# An antibody against a DUF3558 domain

How do you grip a surface that offers so little to hold? Our site, on a DUF3558 domain-containing protein from Amycolatopsis, is a pair of helical stretches with neighboring loop and strand. Small side chains, exposed backbone and scattered charges dominate it, and any polar group we bury gives up water and needs a new partner.

Here is the target: MDPCSLLDPADRSTAGLNVLGVAKEINGARACDWTVPATFGVTITVDERNGLADLEVARKTATKTKVGGRDALKVADKKAADGTCAVLLGMGEKASVQIDVSNTNFTDTPLACERAVTVAGLAEPKLP

And here is our starting antibody Fv: VH: EVQLVESGGGLVQPGGSLRLSCAASGFSILGYAMHWVRQAPGKGLEWVAAISAIMGVTYYADSVKGRFTISADTSKNTAYLQMNSLRAEDTAVYYCSRETSIEGFAVWGQGTLVTVSS VL: DIQMTQSPSSLSASVGDRVTITCRASQDIYKYVAWYQQKPGKAPKLLIYSASNLYSGVPSRFSGSRSGTDFTLTISSLQPEDFATYYCQQYNVYPYTFGQGTKVEIK

Structure prediction before any mutation:
């Protein structure tokens, strides 16, 4: 599954990401990275080897949630206040998708989480 | 019914300013990219600006960058185009439009005319 | 910026004729082309999106196709209400860009 294909042009417009995504590989998993200069960045990583239960996540930073009825985890360290947030989407028991957001305003973690949930909501309908 | 209604057009001298409004009903502008597209009399369509209100991000055509500002007030469900340092070549009908992930620009307002003339 | 080169600039045709309008993108934009109809004094109206998908409520005589960076709008049997100007538009990346338009006149 190509992570760069999880956001259509209109999804990118809604997400404020109307820039070209850059394909990457992160620890053997395919990823796509969008950077909006001076504003924020988004990385979507497709992990075909690890479901939500397989991922090591700092326990105090994770909250169980739903995105479009799909099991998800929202991950942020509000005490670190580093302007980052991730949403992890389950793809069955053996695979997952991770959406990471980082803001240039390093103290606005709530905004990073709002952005991460928004991107996750746009990508989720594309998943099996 | 989904609708967009532009307002705020009029006659203005070069160097002047106007603010256009795009009032939306039947949907929340928070969930969509909102755009301004203009058409000079007898000419084709030109994309002007876009905003993602939920993400707080804006984009502009080079022809208006630094002079125009797109914004949104989600509590009023309205997008705006602040136009400063207006030039004769900015004379056009200004349309707002909503973009969705699968339909391009399916929803347009009726347009509002801006005339920049001395 | 992506240039959309539309042709012809104008045409005259009779009711019942098959009409073909083309656009060429200056670089790859995949299938992210829309076609619009605009009548005098009115906002543009979406006909086709994603190169070939008919928008809801648009008559089936309208169709779109893609071959690489070449895109085509076809009206299979021109009707009197099809007098209008037609625009293609790429929406792959900002700035979104339009073709210059094709004015269709009914004889």
């Amino acid at each position: 599954m190509d992570p760069c294909s999880l956001l259509d042009p209109a999804d990118r417009s809604t997400a404020g990401l109307n820039v070209l995504g850059v394909a990457k590989e992160i620890n053997g998993a395919r990823a796509c990275d969008w950077t909006v200069p001076a504003t924020f960045g988004v990385t979507i990583t497709v992990d075909e080897r690890n479901g939500l239960a397989d991922l090591e996540v700092a326990r105090k930073t994770a909250t169980k949630t739903k995105v479009g009825g799909r099991d998800a985890l929202k991950v942020a360290d509000k005490k670190a206040a580093d302007g980052t947030c991730a949403v992890l989407l389950g793809m069955g028991e053996k695979a997952s998708v991770q959406i990471d957001v980082s803001n240039t305003n390093f103290t606005d973690t709530p905004l990073a989480c709002e952005r991460a949930v928004t991107v996750a909501g746009l990508a989720e309908p594309k998943l099996p | 019914e989904v609708q967009l209604v532009e307002s705020g057009g009029g006659l203005v001298q070069p160097g002047g300013s106007l603010r256009l409004s795009c009032a939306a009903s039947g949907f929340s502008i928070l969930g969509y990219a909102m755009h301004w597209v203009r058409q000079a009399p007898g000419k084709g369509l030109e994309w002007v600006a876009a905003i993602s209100a939920i993400m707080g991000v804006t984009y502009y055509a080079d022809s208006v960058k630094g002079r125009f500002t797109i914004s949104a007030d989600t509590s009023k469900n309205t997008a705006y185009l602040q136009m400063n340092s207006l030039r004769a070549e900015d004379t056009a009908v200004y349309y707002c439009s909503r973009e969705t992930s699968i339909e391009g620009f399916a929803v347009w307002g009726q347009g509002t005319l801006v005339t920049v003339s001395s | 910026d992506i240039q959309m080169t539309q042709s012809p600039s104008s045409l005259s045709a009779s009711v019942g004729d098959r009409v073909t309008i083309t656009c060429r993108a200056s670089q790859d934009i995949y299938k992210y082309v829309a076609w619009y109809q605009q009548k005098p004094g009115k906002a543009p109206k979406l006909l086709i999106y994603s190169a070939s998908n008919l928008y809801s409520g648009v008559p089936s005589r309208f169709s779109g196709s893609r071959s690489g960076t070449d895109f085509t709008l076809t009206i299979s049997s021109l009707q009197p209400e099809d007098f209008a100007t037609y625009y293609c538009q790429q929406y792959n990346v900002y700035p979104y860009t339009f073709g210059q338009g094709t004015k269709v006149e009914i004889k």

All the complexes are computer models, so every binding outcome is a prediction, not a measurement. H: and L: mark the antibody's heavy and light chains, each numbered sequentially, and unprefixed residues belong to the target.

## The helix face around Ser13

When valine in place of H:Glu99 enters the starting design, predicted binding is greatly weakened. This CDR-H3 glutamate rests against Ala10 and hydrogen-bonds to Ser13. The variant has no reliable pose, but valine cannot make that bond, which may explain the loss. We keep glutamate.

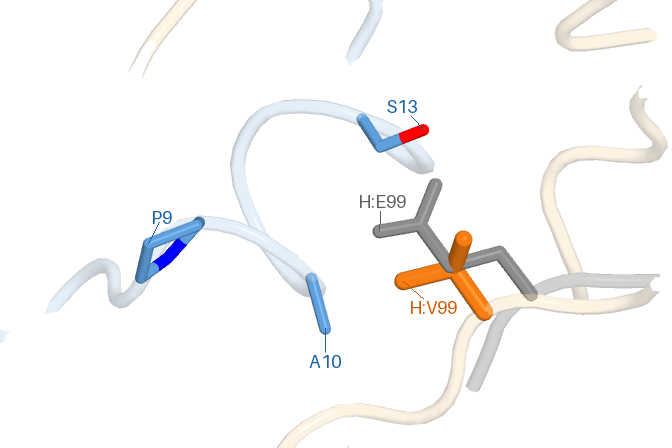
Valine in place of H:Glu99 near Pro9, Ala10 and Ser13, with the old side chain gray, the new one orange and the target blue. Here and below, any dashes link polar atoms that lie close in one sampled model; the description keeps to bonds found in a majority of the models.

Once we have asparagine in place of H:Ser52, glutamine in place of H:Met55 and phenylalanine in place of L:Tyr94, expected affinity is far lower. The serine bonds to Thr14's backbone, the methionine lies against Ala15, Phe40, Arg115 and Thr118, and the tyrosine bonds to Ser13. With an uncertain pose and simultaneous changes, we cannot divide the blame.

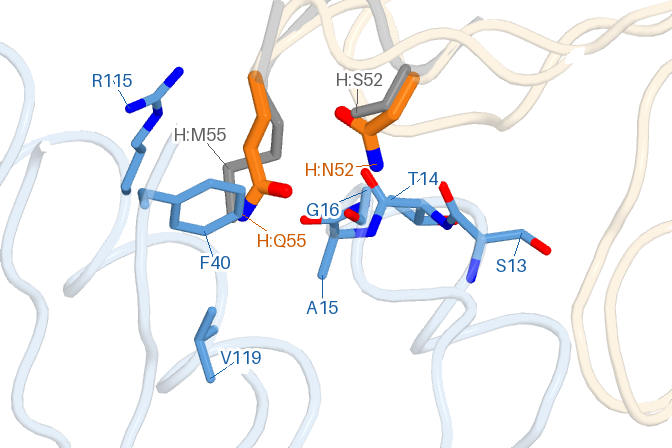
Asparagine in place of H:Ser52 and glutamine in place of H:Met55, overlaid on the earlier pose near Thr14, Ala15, Phe40 and Arg115.

In terms of predicted binding, phenylalanine in place of L:Tyr94 alone is a large setback. The tyrosine holds Asn18 through packing and a backbone bond, besides bonding to Ser13. The new pose is unresolved, but only a hydroxyl is missing, so its bond to Ser13 probably matters. The starting design stands.

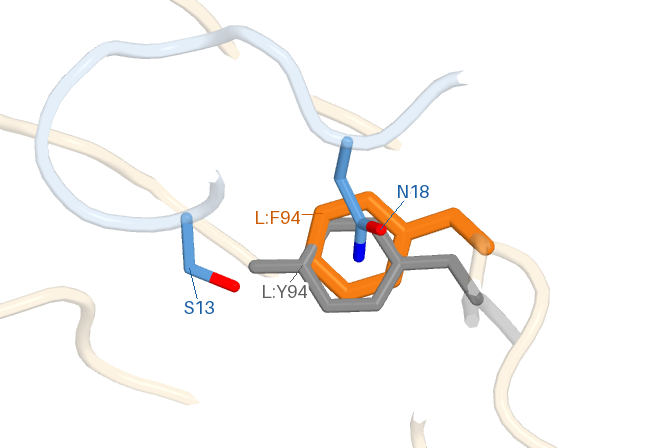
Phenylalanine in place of L:Tyr94, beside Ser13 and Asn18.

## The flanks at Leu20 and Thr118

When serine goes in place of L:Val93, modeled binding is weakened. Valine gives Leu20 a hydrophobic neighbor. The variant's placement is doubtful, but a small polar group plausibly covers leucine less well, and valine stays.

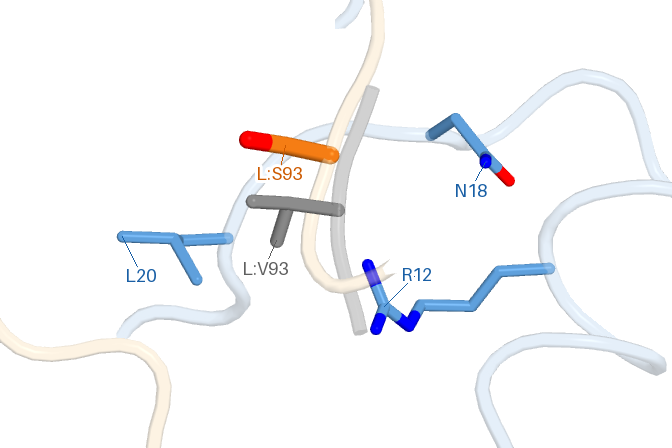
Serine in place of L:Val93, near Arg12, Asn18 and Leu20.

Once proline is in place of H:Ile54, predicted affinity is higher. Isoleucine leans on Thr118, while proline meets both Thr118 and Thr14. Its compact ring may fit better and stiffen CDR-H2. This becomes the best design so far.

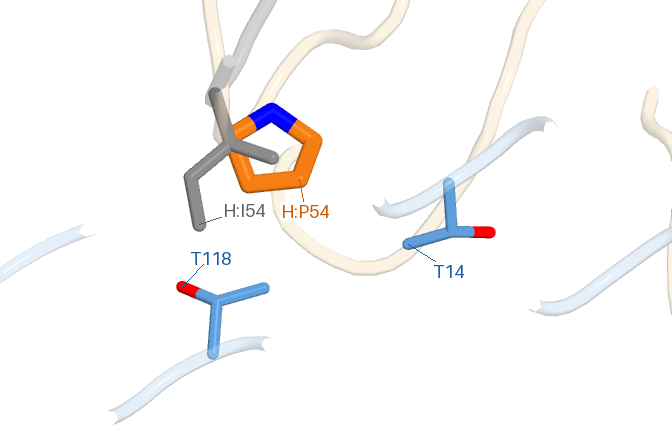
Proline in place of H:Ile54, beside Thr14 and Thr118.

## The acidic patch at Asp8 and Asp11

Now take asparagine in place of H:Gly31, alanine in place of H:Ser101 and arginine in place of L:Val93. For computed binding, this is a large setback. The glycine only grazes Thr14, and the serine brushes Asp8, Ala10 and Asp11. Losing valine against Leu20 may hurt again, but we have no dependable pose to check, and we keep none of these.

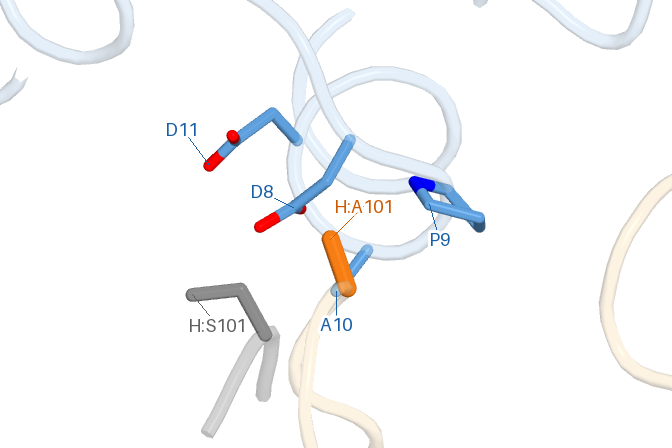
Alanine in place of H:Ser101, overlaid on the earlier pose near Asp8, Ala10 and Asp11.

When we introduce alanine in place of H:Thr100, arginine in place of H:Ser101 and alanine in place of L:Tyr91, predicted binding is greatly improved. Arginine forms a salt bridge with Asp11 and lies against Leu122, though it nears the like charge of Lys126. The alanines, like their predecessors here, scarcely reach Ala10 and Pro9. Meanwhile H:Glu103 settles against Pro9 and bonds to Alanine 10's backbone, despite nearby Asp8. The charge pairing is an attractive explanation, but the gain belongs to the set, which we carry forward.

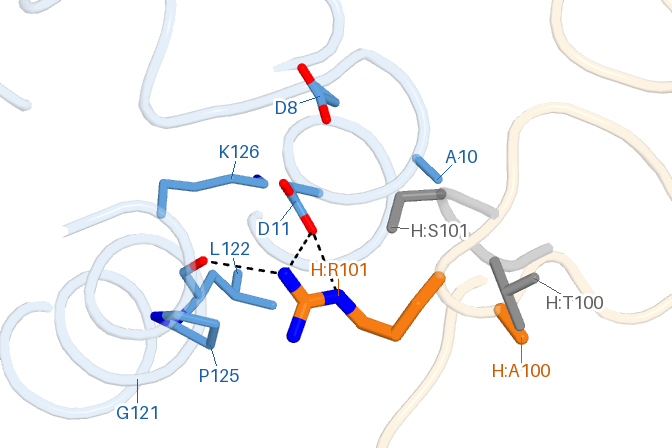
Arginine in place of H:Ser101 and alanine in place of H:Thr100, near Ala10, Asp11, Leu122 and Lys126.

## The Asn18 loop and the Pro9 edge

Once we have glycine in place of H:Leu30, proline in place of H:Thr58 and serine in place of H:Tyr59, expected affinity is higher. Position 59 trades packing and a backbone bond at Gly16 for a hydrogen bond to Asn18. The new proline skims Asn18, and position 30 has no lasting contact either way. H:Pro54 eases off Thr14, and L:Asn92 loses its bond to Arg12, so the contacts don't clearly explain the gain. We adopt all three.

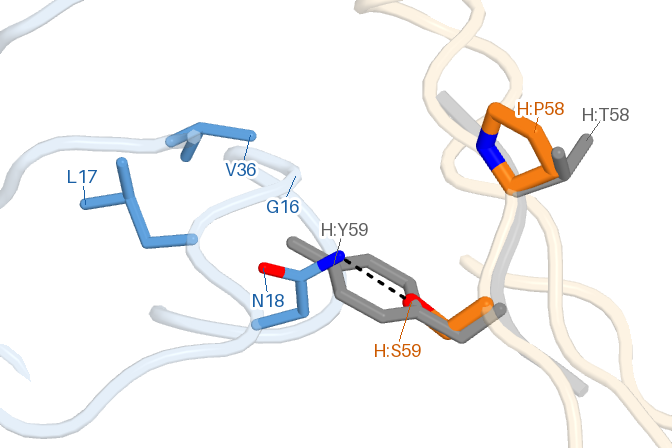
Serine in place of H:Tyr59 and proline in place of H:Thr58, near Gly16 and Asn18.

For predicted binding, aspartate in place of H:Ser59, arginine in place of H:Ile102 and proline in place of L:Tyr32 together fall far behind. Aspartate still bonds to Asn18, and proline still meets Pro9. But arginine loses isoleucine's faint touch on Ala10, and H:Glu103 lets go of Pro9 and the Ala10 backbone. That suggests a disturbed CDR-H3, and we move on without them.

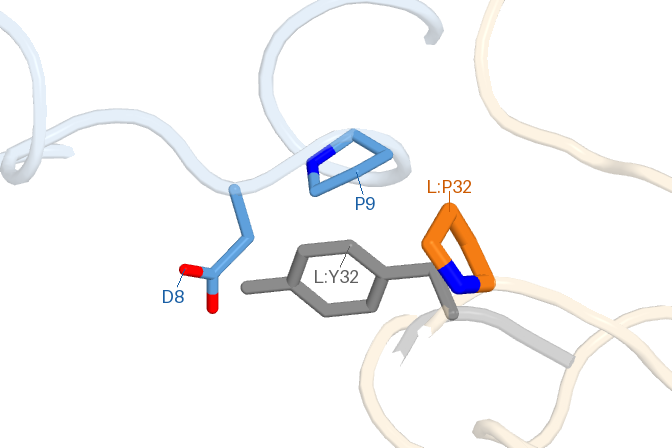
Proline in place of L:Tyr32, beside Asp8 and Pro9.

When we put histidine in place of H:Arg101, asparagine in place of L:Tyr32 and aspartate in place of L:Asn92, modeled binding is much weakened. Asparagine keeps contact with Pro9, and aspartate gains a salt bridge to Arg12. Yet histidine, shorter and mostly neutral, gives up the bridge to Asp11, and H:Glu103 releases Ala10. The new charge pair apparently cannot compensate, so the set is dropped.

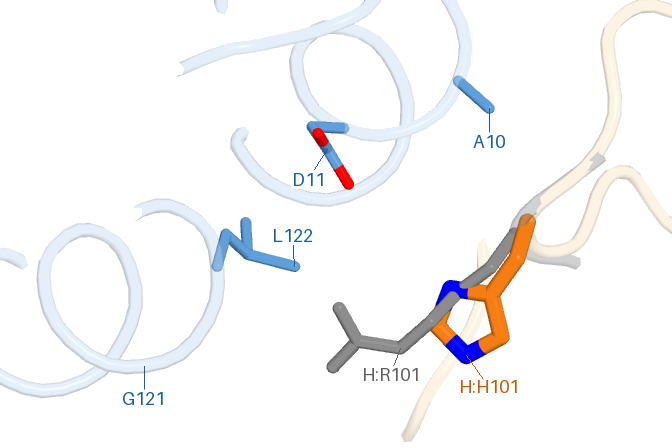
Histidine in place of H:Arg101, near Ala10, Asp11 and Leu122.

Once threonine is in place of H:Val57, predicted affinity is lower. Valine packs against Gly16, while the similarly shaped threonine bonds to its backbone. That bond may not repay the cost of taking a hydroxyl out of water. We keep valine.

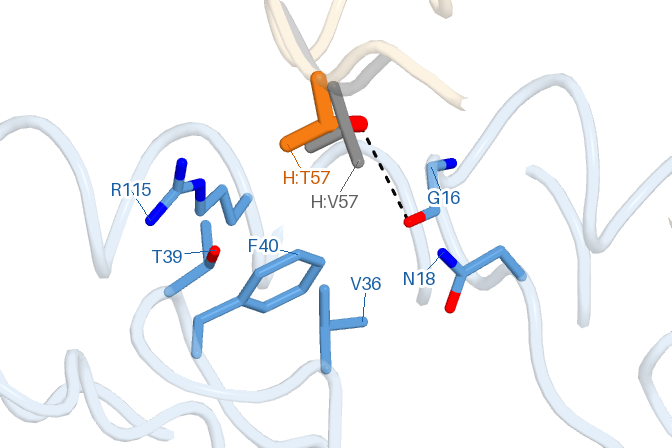
Threonine in place of H:Val57, near Gly16, Asn18 and Phe40.

## The heavy-chain loops over the helices

Consider asparagine in place of H:Glu99, isoleucine in place of H:Arg101 and alanine in place of L:Asn92. In computed binding, this is a large retreat. Asparagine bonds to Thr14 and the Ala10 backbone but merely packs against Ser13, and isoleucine cannot pair with Asp11. Alanine retains the backbone bond to Arg12, which needs no particular side chain. H:Ser59 and H:Glu103 also lose their hydrogen bonds. The new contacts seem a poor trade, and we leave them.

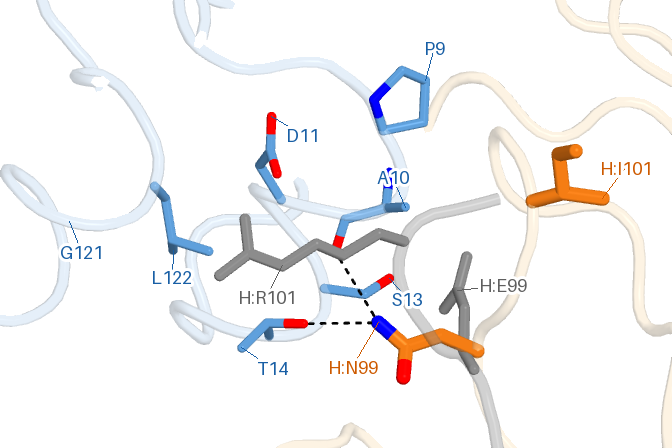
Asparagine in place of H:Glu99 and isoleucine in place of H:Arg101, near Ala10, Asp11, Ser13 and Thr14.

When lysine goes in place of H:Pro54, predicted binding is weakened. Proline by now only brushes Thr14 and Thr118. Lysine brushes Glu114 and Thr118 without forming a salt bridge, and H:Glu103 stops packing on Ala10. Proline's value may lie mainly in loop shape, and it stays.

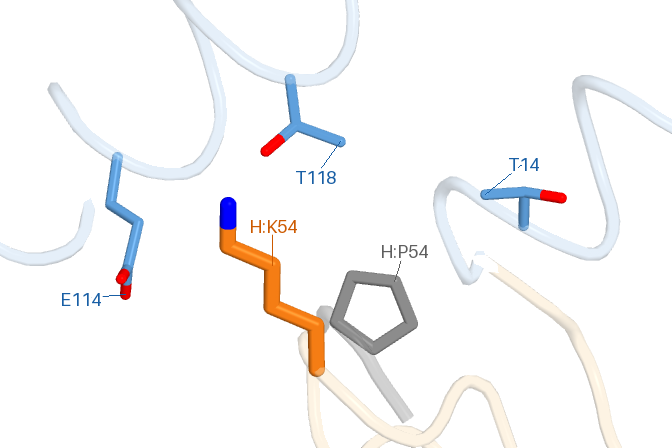
Lysine in place of H:Pro54, near Thr14, Glu114 and Thr118.

Once we have isoleucine in place of H:Pro54, alanine in place of H:Arg101 and tyrosine in place of H:Glu103, expected affinity is far lower. Isoleucine makes the same faint contacts as proline. Alanine forfeits the bridge to Asp11, and tyrosine loses glutamate's hold on Pro9 and Ala10. The CDR-H3 losses are the likelier cause, and nothing carries forward.

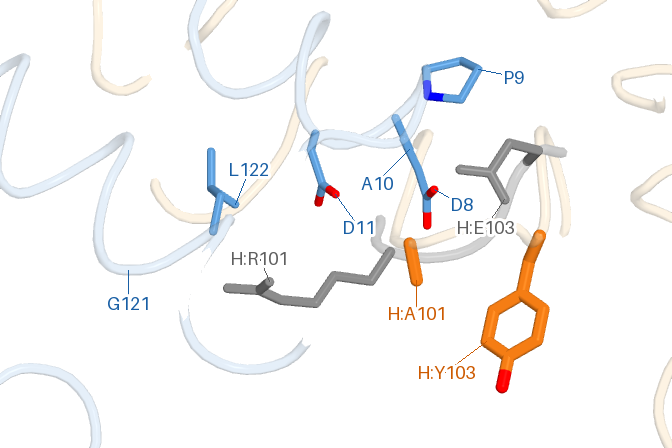
Tyrosine in place of H:Glu103 and alanine in place of H:Arg101, near Asp8, Pro9, Ala10 and Asp11.

In terms of predicted binding, phenylalanine in place of H:Glu103 alone is a large setback. It removes a like charge near Asp8 but makes no lasting contact. Glutamate's packing and its bond to the Ala10 backbone seem to outweigh that repulsion, so we keep it.

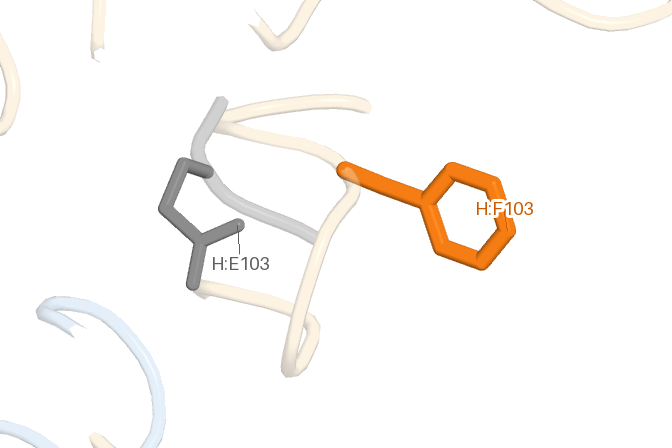
Phenylalanine in place of H:Glu103, with the old binder overlaid on the new pose and no target residue near enough to draw.

## Between Ser13 and Asn18

When we introduce lysine in place of H:Gly31, phenylalanine in place of H:Pro54 and arginine in place of L:Tyr94, modeled binding is greatly weakened. Lysine, like glycine, only grazes Thr14. Phenylalanine rests on Thr118, and arginine bonds to both Ser13 and Asn18. However, H:Ser59 loses Asn18, and H:Glu99 slips off Ala10. The contacts don't account for so large a drop, and we discard the set.

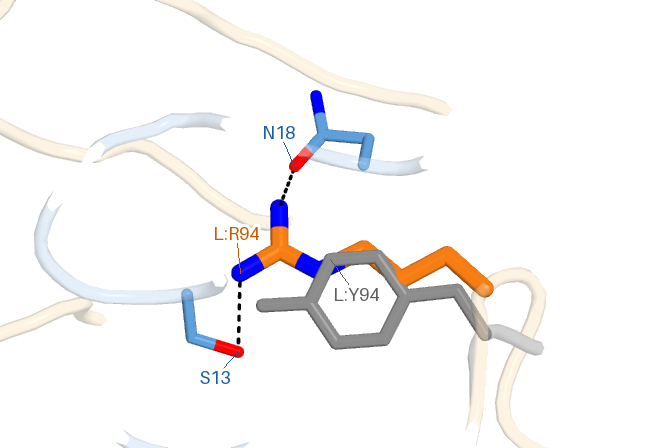
Arginine in place of L:Tyr94, beside Ser13 and Asn18.

## What this target wants

The overall best design, predicted to bind far better than the start and with a confidently modeled interface, is this: VH: EVQLVESGGGLVQPGGSLRLSCAASGFSIGGYAMHWVRQAPGKGLEWVAAISAPMGVPSYADSVKGRFTISADTSKNTAYLQMNSLRAEDTAVYYCSREARIEGFAVWGQGTLVTVSS VL: DIQMTQSPSSLSASVGDRVTITCRASQDIYKYVAWYQQKPGKAPKLLIYSASNLYSGVPSRFSGSRSGTDFTLTISSLQPEDFATYYCQQANVYPYTFGQGTKVEIK

It carries H:Gly30, H:Pro54, H:Pro58, H:Ser59, H:Ala100, H:Arg101 and L:Ala91.

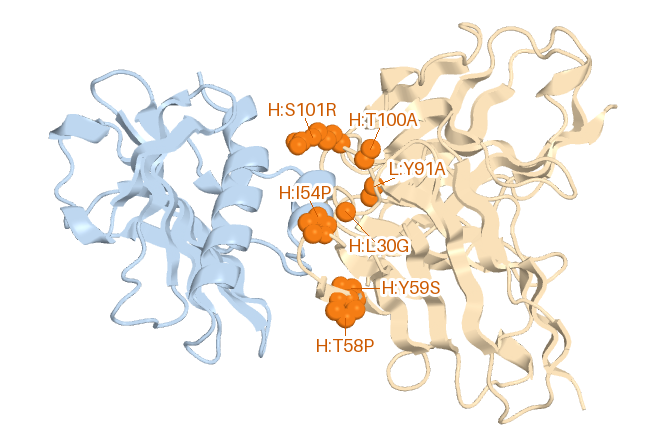
The final complex, with the target pale blue, the binder pale orange and the changed side chains as orange spheres.

The predictions favor hydrogen-bonding partners around Ser13: H:Glu99 and L:Tyr94, joined by L:Tyr96, which is never varied. They favor H:Glu103 against Pro9 and the Ala10 backbone. H:Arg101 facing Asp11 and H:Ser59 facing Asn18 also belong to the favored design, though neither is tested alone.

Around that polar center, the models prefer nonpolar contacts, with L:Val93 on Leu20 and H:Val57 on Gly16, and a rigid proline at H:54. H:Met55 covers Ala15 through to Thr118, and H:Ser52 holds the target's backbone, though their separate worth is unknown.

On these predictions, avoid stripping the polar groups that meet Ser13, making either valine polar, or putting an aromatic ring at H:103. And don't assume that an extra hydrogen bond or salt bridge pays for what it displaces.